Nanobody recognition of a bacterial glutaredoxin domain

The target was a glutaredoxin domain-containing protein from the Bacteria candidate phyla; the sequence used may be one domain of the protein.

Target sequence: MSKITIYSTATCGYCKMLKSYLQSKDIDYDEKHADQDQKLAEELYEKSGQLGVPFTIIEKEDGTVEKVLGFDRNKINSVLGIA

The starting binder was a nanobody of 126 residues: EVQLVESGGGLVQAGDSLRLSCTASGRSFSDFMTAWFRQAPGKEREFVSVIDLLLDRTDYADSVRGRFSISADSAKNTVYLQMNSLKPEDTAVYYCAVSETFLSYLPRSPEYYDHWGQGTQVTVSS

In silico complex, binder last:
């Protein structure tokens, strides 16, 4: 089972859209609120090279780690195997 | 697959206006962040303006803010760049570009844009 982590902020419209999309597919995820914790904002920058959200890390069962910058439905679908 | 066709360029005098069009085929502009870039001879591609139709957001380069306006007509699947008070410094090839990636900010760098039109020449004489 893939472990999904989304970096987000409270005012991020596309973060809400991404979460709604994953919820509609019954896919669980964890959230890191980069606007509430400076350490999480630093973590976002270290892992993605920028401060924009959403930013999604997908850790697959085979150990592969995929990173998806932004709300990009096609890339999310491809990484998660959603038809 | 999306294809982008720019039009509306031409030769004008300083102070004139032009409206550029970017028409998409294959996919709707609502699927994309859409930007205009320009490139003058011997210079790097430069950000001009961006529109996000889903959240109604726009941004402009400082050099064009107040003179240029980006808009869209969803029925025609077309994005426009209205260019007023044109200056010789605005002379360039203007490119329409789109990205499938939506972010909390409006990206200004060309590397964020996946598909590009072939460009339309705008020449502003003094």
């Amino acid at each position: 089972m893939s472990k999904i982590t989304i970096y987000s902020t409270a005012t991020c419209g596309y973060c809400k859209m991404l979460k709604s999309y994953l919820q509609s597919k019954d896919i669980d995820y964890d959230e890191k609120h980069a606007d509430q914790d400076q350490k999480l904002a630093e973590e976002l920058y270290e892992k993605s090279g920028q401060l924009g959200v959403p930013f999604t890390i997908i850790e697959k069962e085979d150990g592969t780690v995929e990173k998806v910058l932004g709300f990009d439905r096609n890339k999310i679908n491809s990484v998660l195997g959603i038809a | 697959e999306v294809q982008l066709v720019e039009s509306g360029g031409g030769l004008v005098q300083a102070g004139d206006s032009l409206r550029l069009s970017c028409t998409a085929s294959g996919r709707s502009f609502s699927d994309f962040m859409t930007a205009w870039f320009r490139q003058a001879p011997g210079k790097e591609r430069e950000f001009v303006s961006v529109i996000d139709l889903l959240l109604d957001r726009t941004d402009y380069a400082d050099s064009v803010r107040g003179r240029f306006s980006i808009s869209a007509d969803s029925a025609k699947n077309t994005v426009y760049l209205q260019m007023n008070s044109l200056k010789p410094e605005d002379t360039a090839v203007y490119y329409c570009a789109v990205s499938e990636t939506f972010l909390s900010y409006l990206p200004r760098s060309p590397e964020y844009y996946d598909h590009w039109g072939q460009g339309t020449q705008v020449t502003v004489s003094s």

Residues are numbered sequentially along each chain, not by an antibody scheme. All structures and binding effects described here were computed, and none was measured in the laboratory.

The site on the target comprised the helical residues G13, Y14, M17 and N74, the strand residue L69, and the loop residues C12, Q50 to P54 and G70 to D72. In the starting model, the nanobody's CDR2 lay against target G13 and Y14, while CDR3 ran across the rest of the site. Each variant was built on and compared with the best design so far, called the template.

The first variant, T101I, changed a CDR3 threonine that lay against target G70. The substitution was predicted to be neutral, and the template stayed. Isoleucine contacted target L69 instead, apparently trading one small contact for another of similar worth.

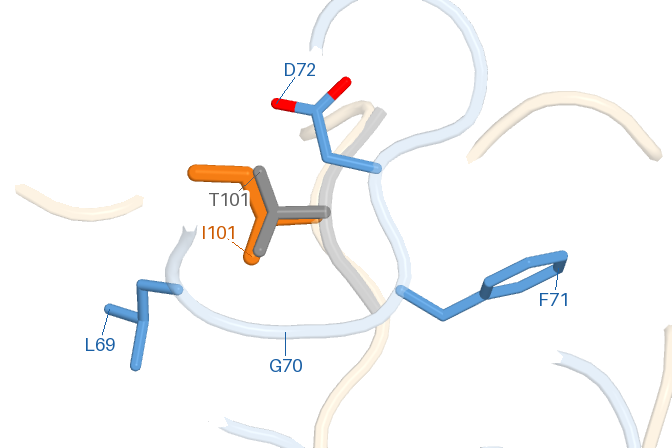
T101I beside target L69, G70, F71 and D72, with the old side chain gray, the new one orange and the target's residues blue. Each close-up shows one of several predicted models, with close polar atoms joined by dashes; the text counts only contacts that most of the models share.

F102Y added a hydroxyl to a CDR3 residue that packed against target Y14 and shared a main-chain hydrogen bond with target F71. Predicted affinity fell. Tyrosine kept both interactions and also packed against F71, so the contacts did not explain the loss.

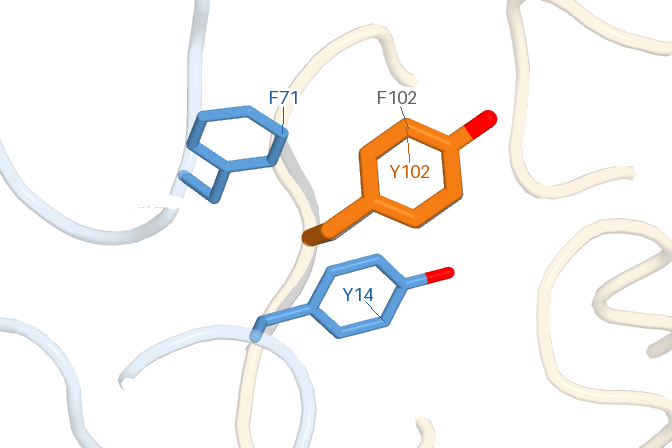
F102Y with target Y14 and F71.

In CDR2, L55M replaced a leucine resting on target G13 and Y14. This gave a predicted gain, and the variant became the template. Methionine touched the same residues; its longer, unbranched side chain may have fitted more closely over the helix surface that glycine leaves exposed.

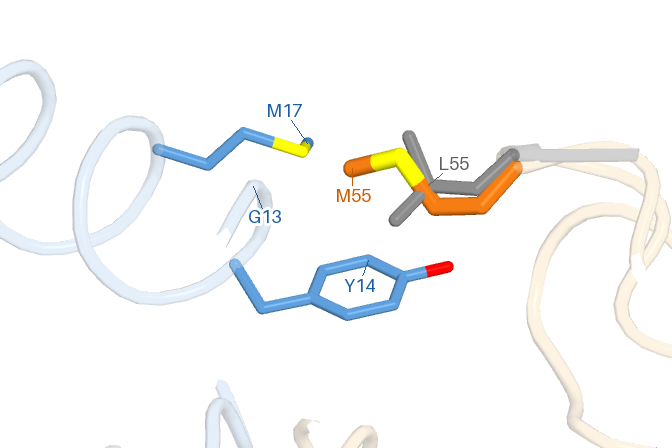
L55M with target G13, Y14 and M17.

M55N then put a short amide in place of the methionine covering target G13 and Y14. The result was a large predicted loss. Asparagine reached Y14 but not G13, and binder L103 lost its contact with target G52. The position probably needed nonpolar surface and enough length to cover the glycine.

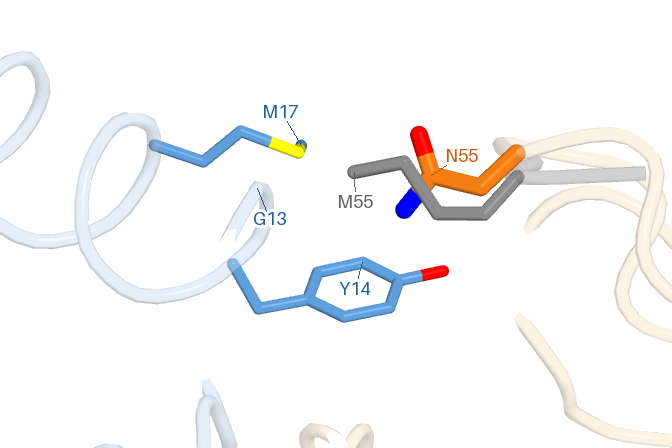
M55N with target G13, Y14 and M17.

L103H altered the CDR3 leucine that spanned target G52, L69 and G70. It was predicted to destabilize the complex severely, and the nanobody could no longer be placed with confidence. A rigid, polar ring was presumably a poor match for a patch made of glycine backbone and a leucine side chain.

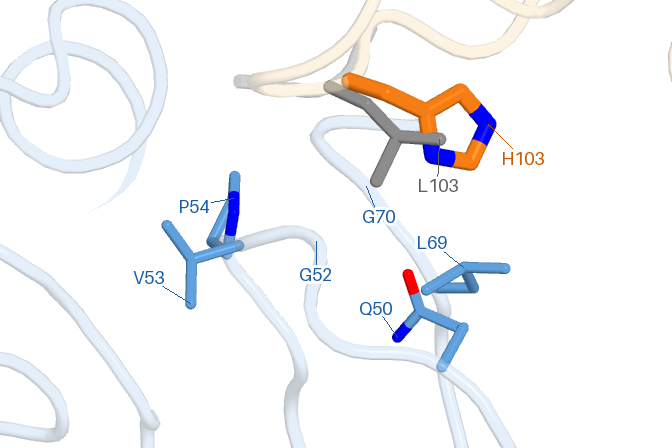
L103H with target Q50, G52, V53, P54, L69 and G70.

R57V shortened a CDR2 arginine that only grazed target Y14. The variant scored below the template. Valine made no consistent contact with the target. Arginine may have contributed through its reach or its charge, although so faint a contact left the cause uncertain.

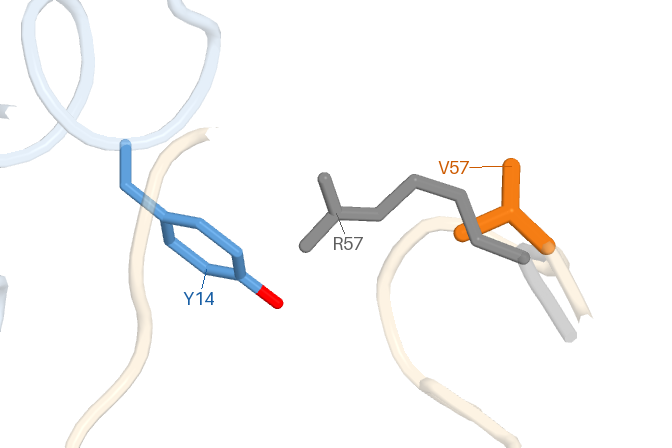
R57V with target Y14.

R27I/L54D/S104V/Y112Q spanned all three CDRs. Binder R27 had brushed target N74, L54 had packed on Y14, and Y112 had lain at the edge of Q50 and L69. Binder S104 had sat against target V53, hydrogen bonding to its backbone through both main chain and side chain. Predicted affinity fell sharply, and no reliable binding geometry emerged. Removing the serine hydroxyl and placing a charge beside Y14 were both plausible causes, but their effects could not be separated.

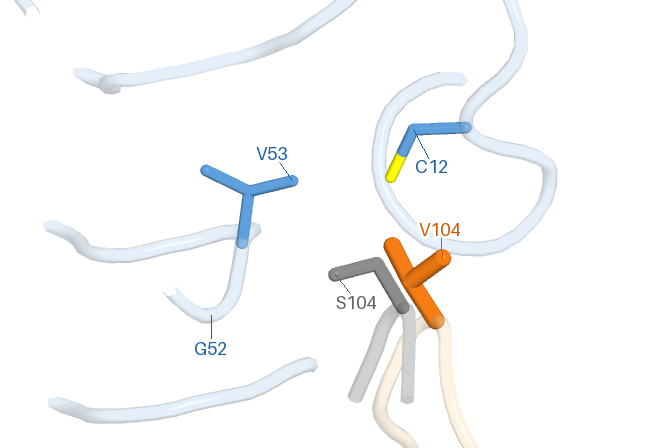
S104V with target C12, G52 and V53.

L54I/R57K/F102P/S104E changed three binder residues that touched target Y14 to varying degrees, along with the serine bonded to V53. F102 had also packed on target F71 and bonded to its backbone. The combination was predicted to be strongly deleterious, and the model gave no dependable pose. Proline lacks a backbone NH and glutamate is much larger than serine, so either main-chain pairing could have been disrupted.

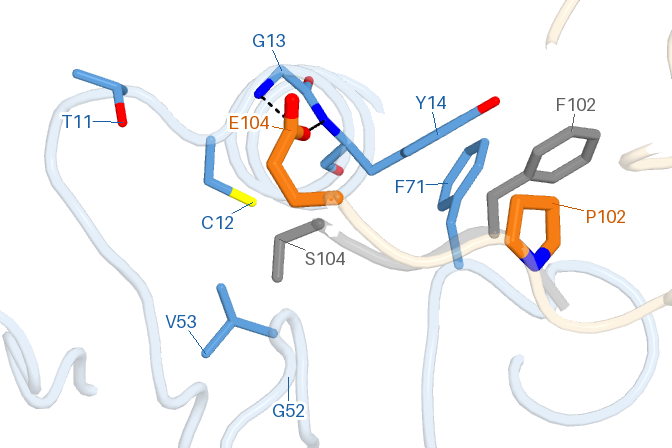
S104E and F102P with target T11, C12, G13, Y14, G52, V53 and F71.

L103F introduced an aromatic ring where leucine contacted target G52, L69 and G70. The variant scored far below the template. Phenylalanine kept L69 and G70 but lost G52, suggesting that shape mattered here as well as hydrophobicity.

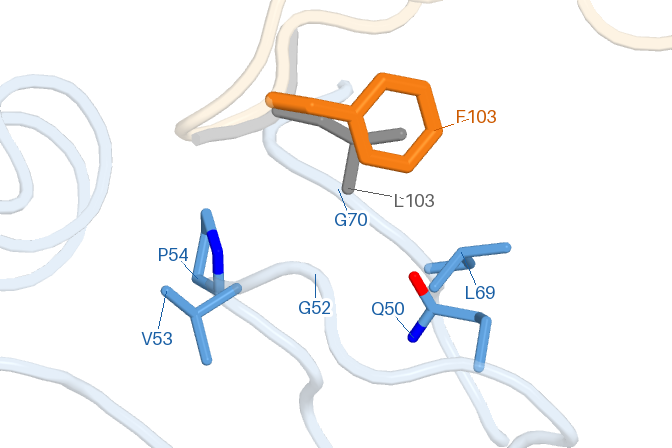
L103F with target Q50, G52, V53, P54, L69 and G70.

M33L/F102K paired a substitution at a CDR1 residue that had no steady target contact with one at the phenylalanine lying against target Y14 and F71. The pair was predicted to stabilize the complex, and both were carried forward. L33 stayed off the interface, K102 kept the packing and the main-chain bond to F71, and binder L103 gained a contact with target V53. Lysine's methylene chain could apparently stand in for the ring, and its charge may have suited nearby target D72, though no salt bridge was seen. Neither substitution was tested alone.

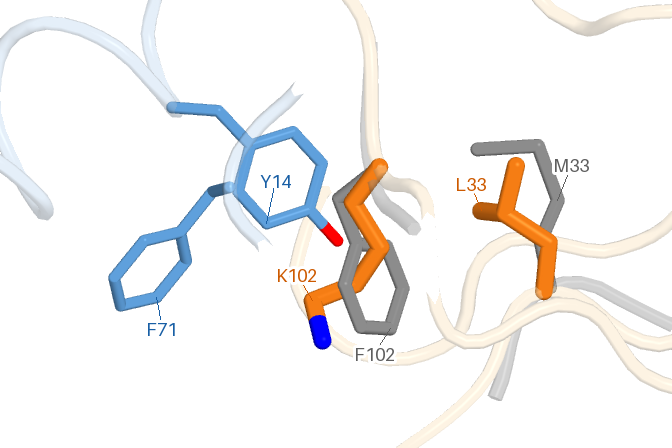
F102K and M33L, shown with target Y14 and F71.

L103S/Y105E changed the leucine that now touched target G52, V53, L69 and G70, and a CDR3 tyrosine that hydrogen bonded to Q50 and rested on G52. A predicted loss followed. Serine made only glancing contacts, glutamate kept G52 but not the bond to Q50, and binder E100 lost its hydrogen bond to target N74. Reduced packing and lost hydrogen bonds could both have contributed.

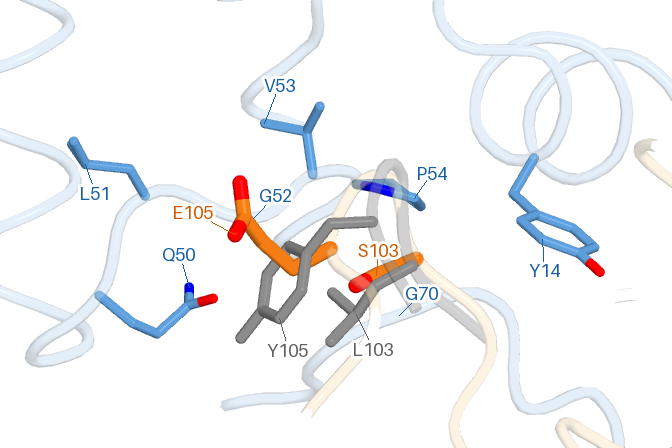
L103S and Y105E with target Y14, Q50, L51, G52, V53, P54 and G70.

L103F was tried again in the current template, where leucine covered target G52, V53, L69 and G70. Predicted affinity fell, though less steeply than before. The ring held all but V53, while binder T101 shifted from target L69 to G70 and the bond from binder E100 to target N74 disappeared. The bulkier residue seemed to be accommodated at its neighbors' expense.

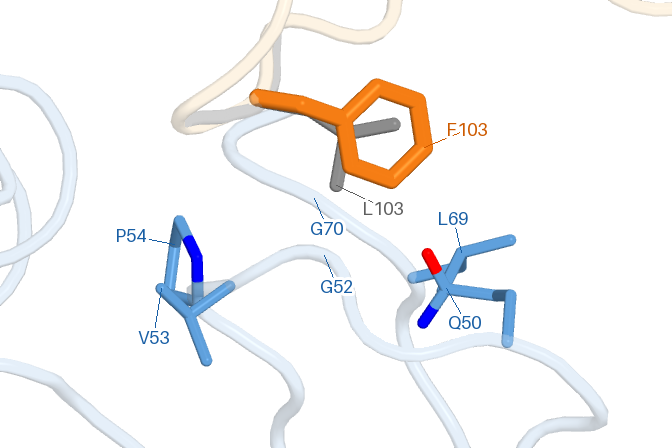
L103F in the M33L/F102K background, with target Q50, G52, V53, P54, L69 and G70.

R57W/S104Y placed aromatic residues at the arginine skimming target Y14 and at the serine that packed on C12 and V53 and bonded to the V53 backbone. The predicted loss was large, with no well-defined complex. Tyrosine was probably too big for the serine's niche, although tryptophan may have shared the blame.

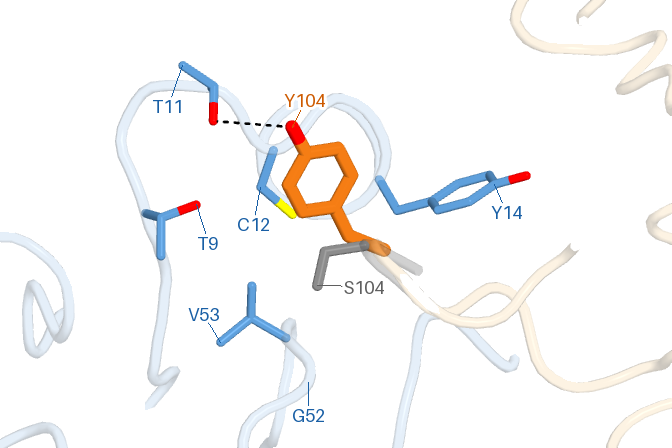
S104Y with target T9, T11, C12, Y14, G52 and V53.

E100P removed a CDR3 glutamate that hydrogen bonded to target N74 but lay near the like charge of D72. Predicted affinity was essentially unchanged, and the substitution was not kept. Proline packed against D72. Relief of the repulsion may have roughly offset the lost hydrogen bond.

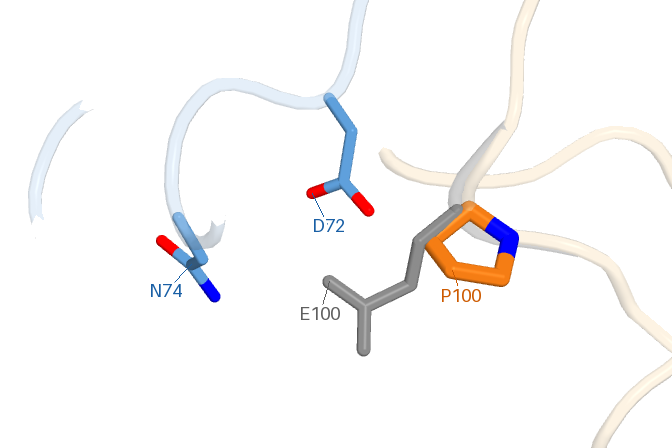
E100P with target D72 and N74.

E100P/T101I/L103M/S109G combined four CDR3 substitutions. Binder E100 had lain by target D72 and N74, T101 on L69, and L103 across G52, V53, L69 and G70, while S109 had no lasting contact. The set was predicted to be beneficial and became the template. P100 packed on D72, I101 and M103 both packed on L69, and G109 remained clear of the target. Since M103 touched less than leucine had, and binder K102 no longer packed on F71, the contacts did not readily explain the gain. E100P and T101I had each been neutral in earlier tests, so it may have come from the other two substitutions or from the combination reshaping the loop.

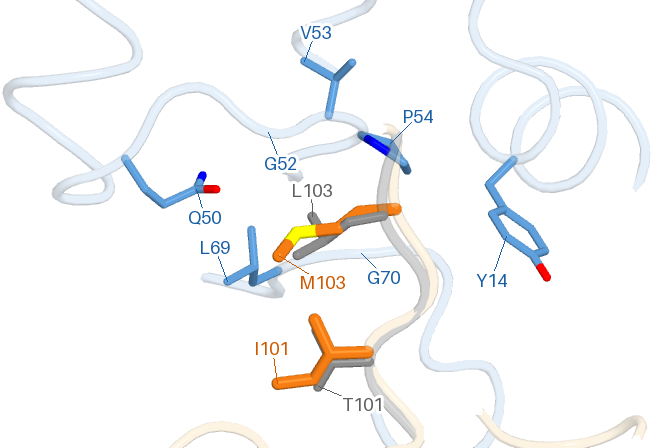
L103M and T101I with target Y14, Q50, G52, V53, P54, L69 and G70.

R27H/R57T/P100R/Y105L replaced the two arginines that lightly touched target N74 and Y14, the proline on D72, and the tyrosine on G52 that bonded to Q50. The variant scored far below the template. H27 and T57 made no steady contact, and R100 merely brushed target F71 without pairing with D72. L105 packed on L51 and G52 but could not bond to Q50. New contacts from binder M103 to Q50 and G52 evidently did not compensate, and no single cause could be assigned.

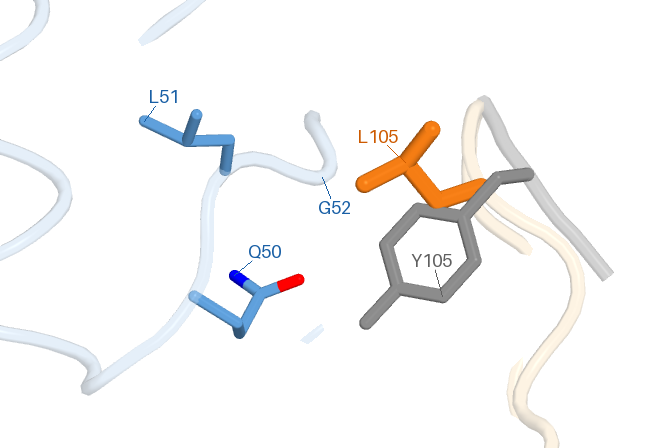
Y105L with target Q50, L51 and G52.

M103G removed the side chain that packed on target L69. This was predicted to be deleterious. Glycine only skimmed target Y14, V53 and P54, and binder Y105 gained a contact with L51 while losing its bond to Q50. The methionine probably both covered L69 and helped hold the adjoining loop in place.

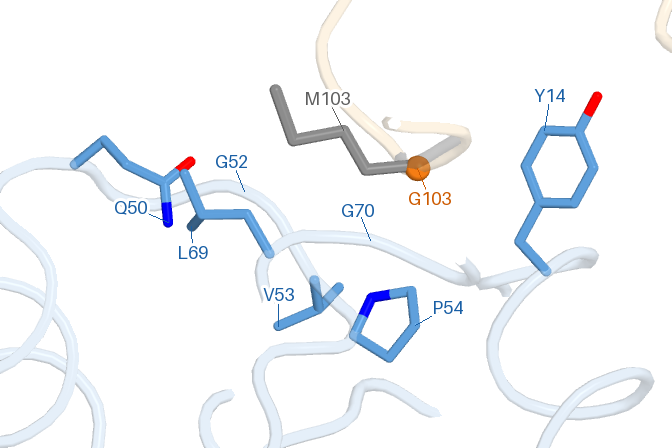
M103G with target Y14, Q50, G52, V53, P54, L69 and G70.

D52I/M55V/R57S/K102E altered four binder residues around target Y14. D52 had hydrogen bonded to it, M55 had covered it and G13, R57 had grazed it, and K102 had packed on it while pairing with the F71 backbone. Predicted affinity dropped steeply, and the binding mode became uncertain. The lost aspartate bond, the shorter side chain at 55 and the charge reversal at 102 were all possible causes.

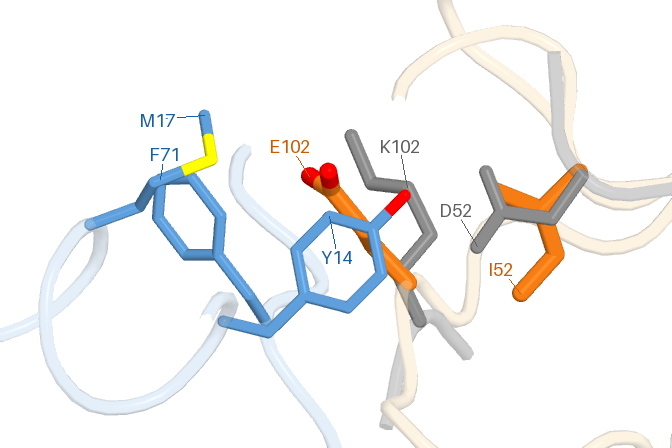
K102E and D52I, with the variant laid onto the earlier design's pose, beside target Y14, M17 and F71.

P100L exchanged the proline against target D72 for a larger, more flexible residue. It was predicted to destabilize the complex greatly. Leucine made only marginal contact with target F71, D72 and N74. Because glutamate had served about as well as proline in an earlier template, rigidity alone was an unlikely explanation; leucine may have offered neither a compact fit nor a hydrogen bond at this polar edge.

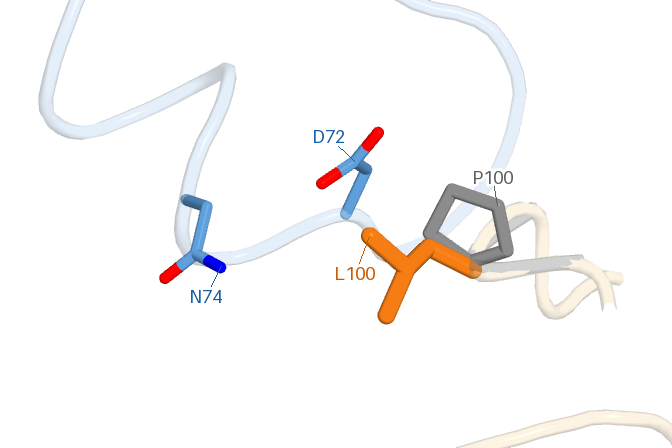
P100L with target D72 and N74.

The best design overall carried M33L/L55M/E100P/T101I/F102K/L103M/S109G. It scored far above the starting nanobody, and its interface was predicted with confidence.

Its sequence was: EVQLVESGGGLVQAGDSLRLSCTASGRSFSDFLTAWFRQAPGKEREFVSVIDLLMDRTDYADSVRGRFSISADSAKNTVYLQMNSLKPEDTAVYYCAVSPIKMSYLPRGPEYYDHWGQGTQVTVSS

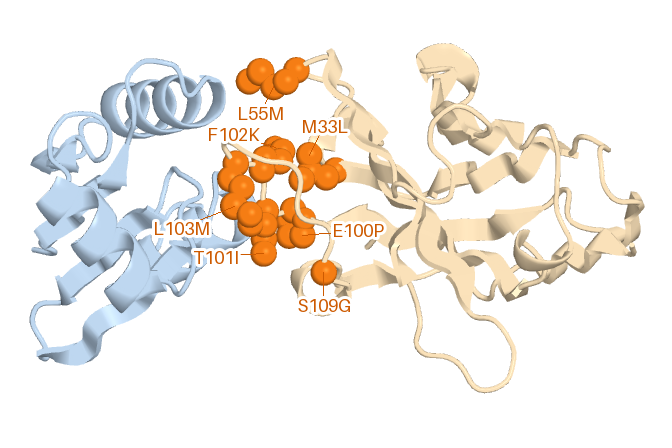
The final complex, with the target pale blue, the binder pale orange and the side chains that differ from the start as orange spheres.

Against this target, the predictions favored a binder that surrounded Y14 and paired with exposed backbone on both sides of the site. Around target Y14, binder D52 supplied a hydrogen bond, L54 added packing that extended to M17, and M55 covered G13, where a long nonpolar side chain did best. Arginine was preferred to valine at 57. Binder K102 lay against Y14 and bonded to the main chain of F71, while the small, hydroxyl-bearing S104 bonded to that of V53. Every variant that replaced D52, L54 or S104 fared much worse in the models, though always with other substitutions present.

Target L69 was best met by aliphatic side chains, with leucine or methionine at binder position 103, supported by I101 and Y112. At the polar margins, the favored design kept Y105 bonded to target Q50 and placed a compact proline at 100 against D72. The predictions argued against rings or glycine at 103, asparagine at 55, tyrosine at 102 and leucine at 100, and less directly against added bulk at 104 or losing the tyrosine at 105.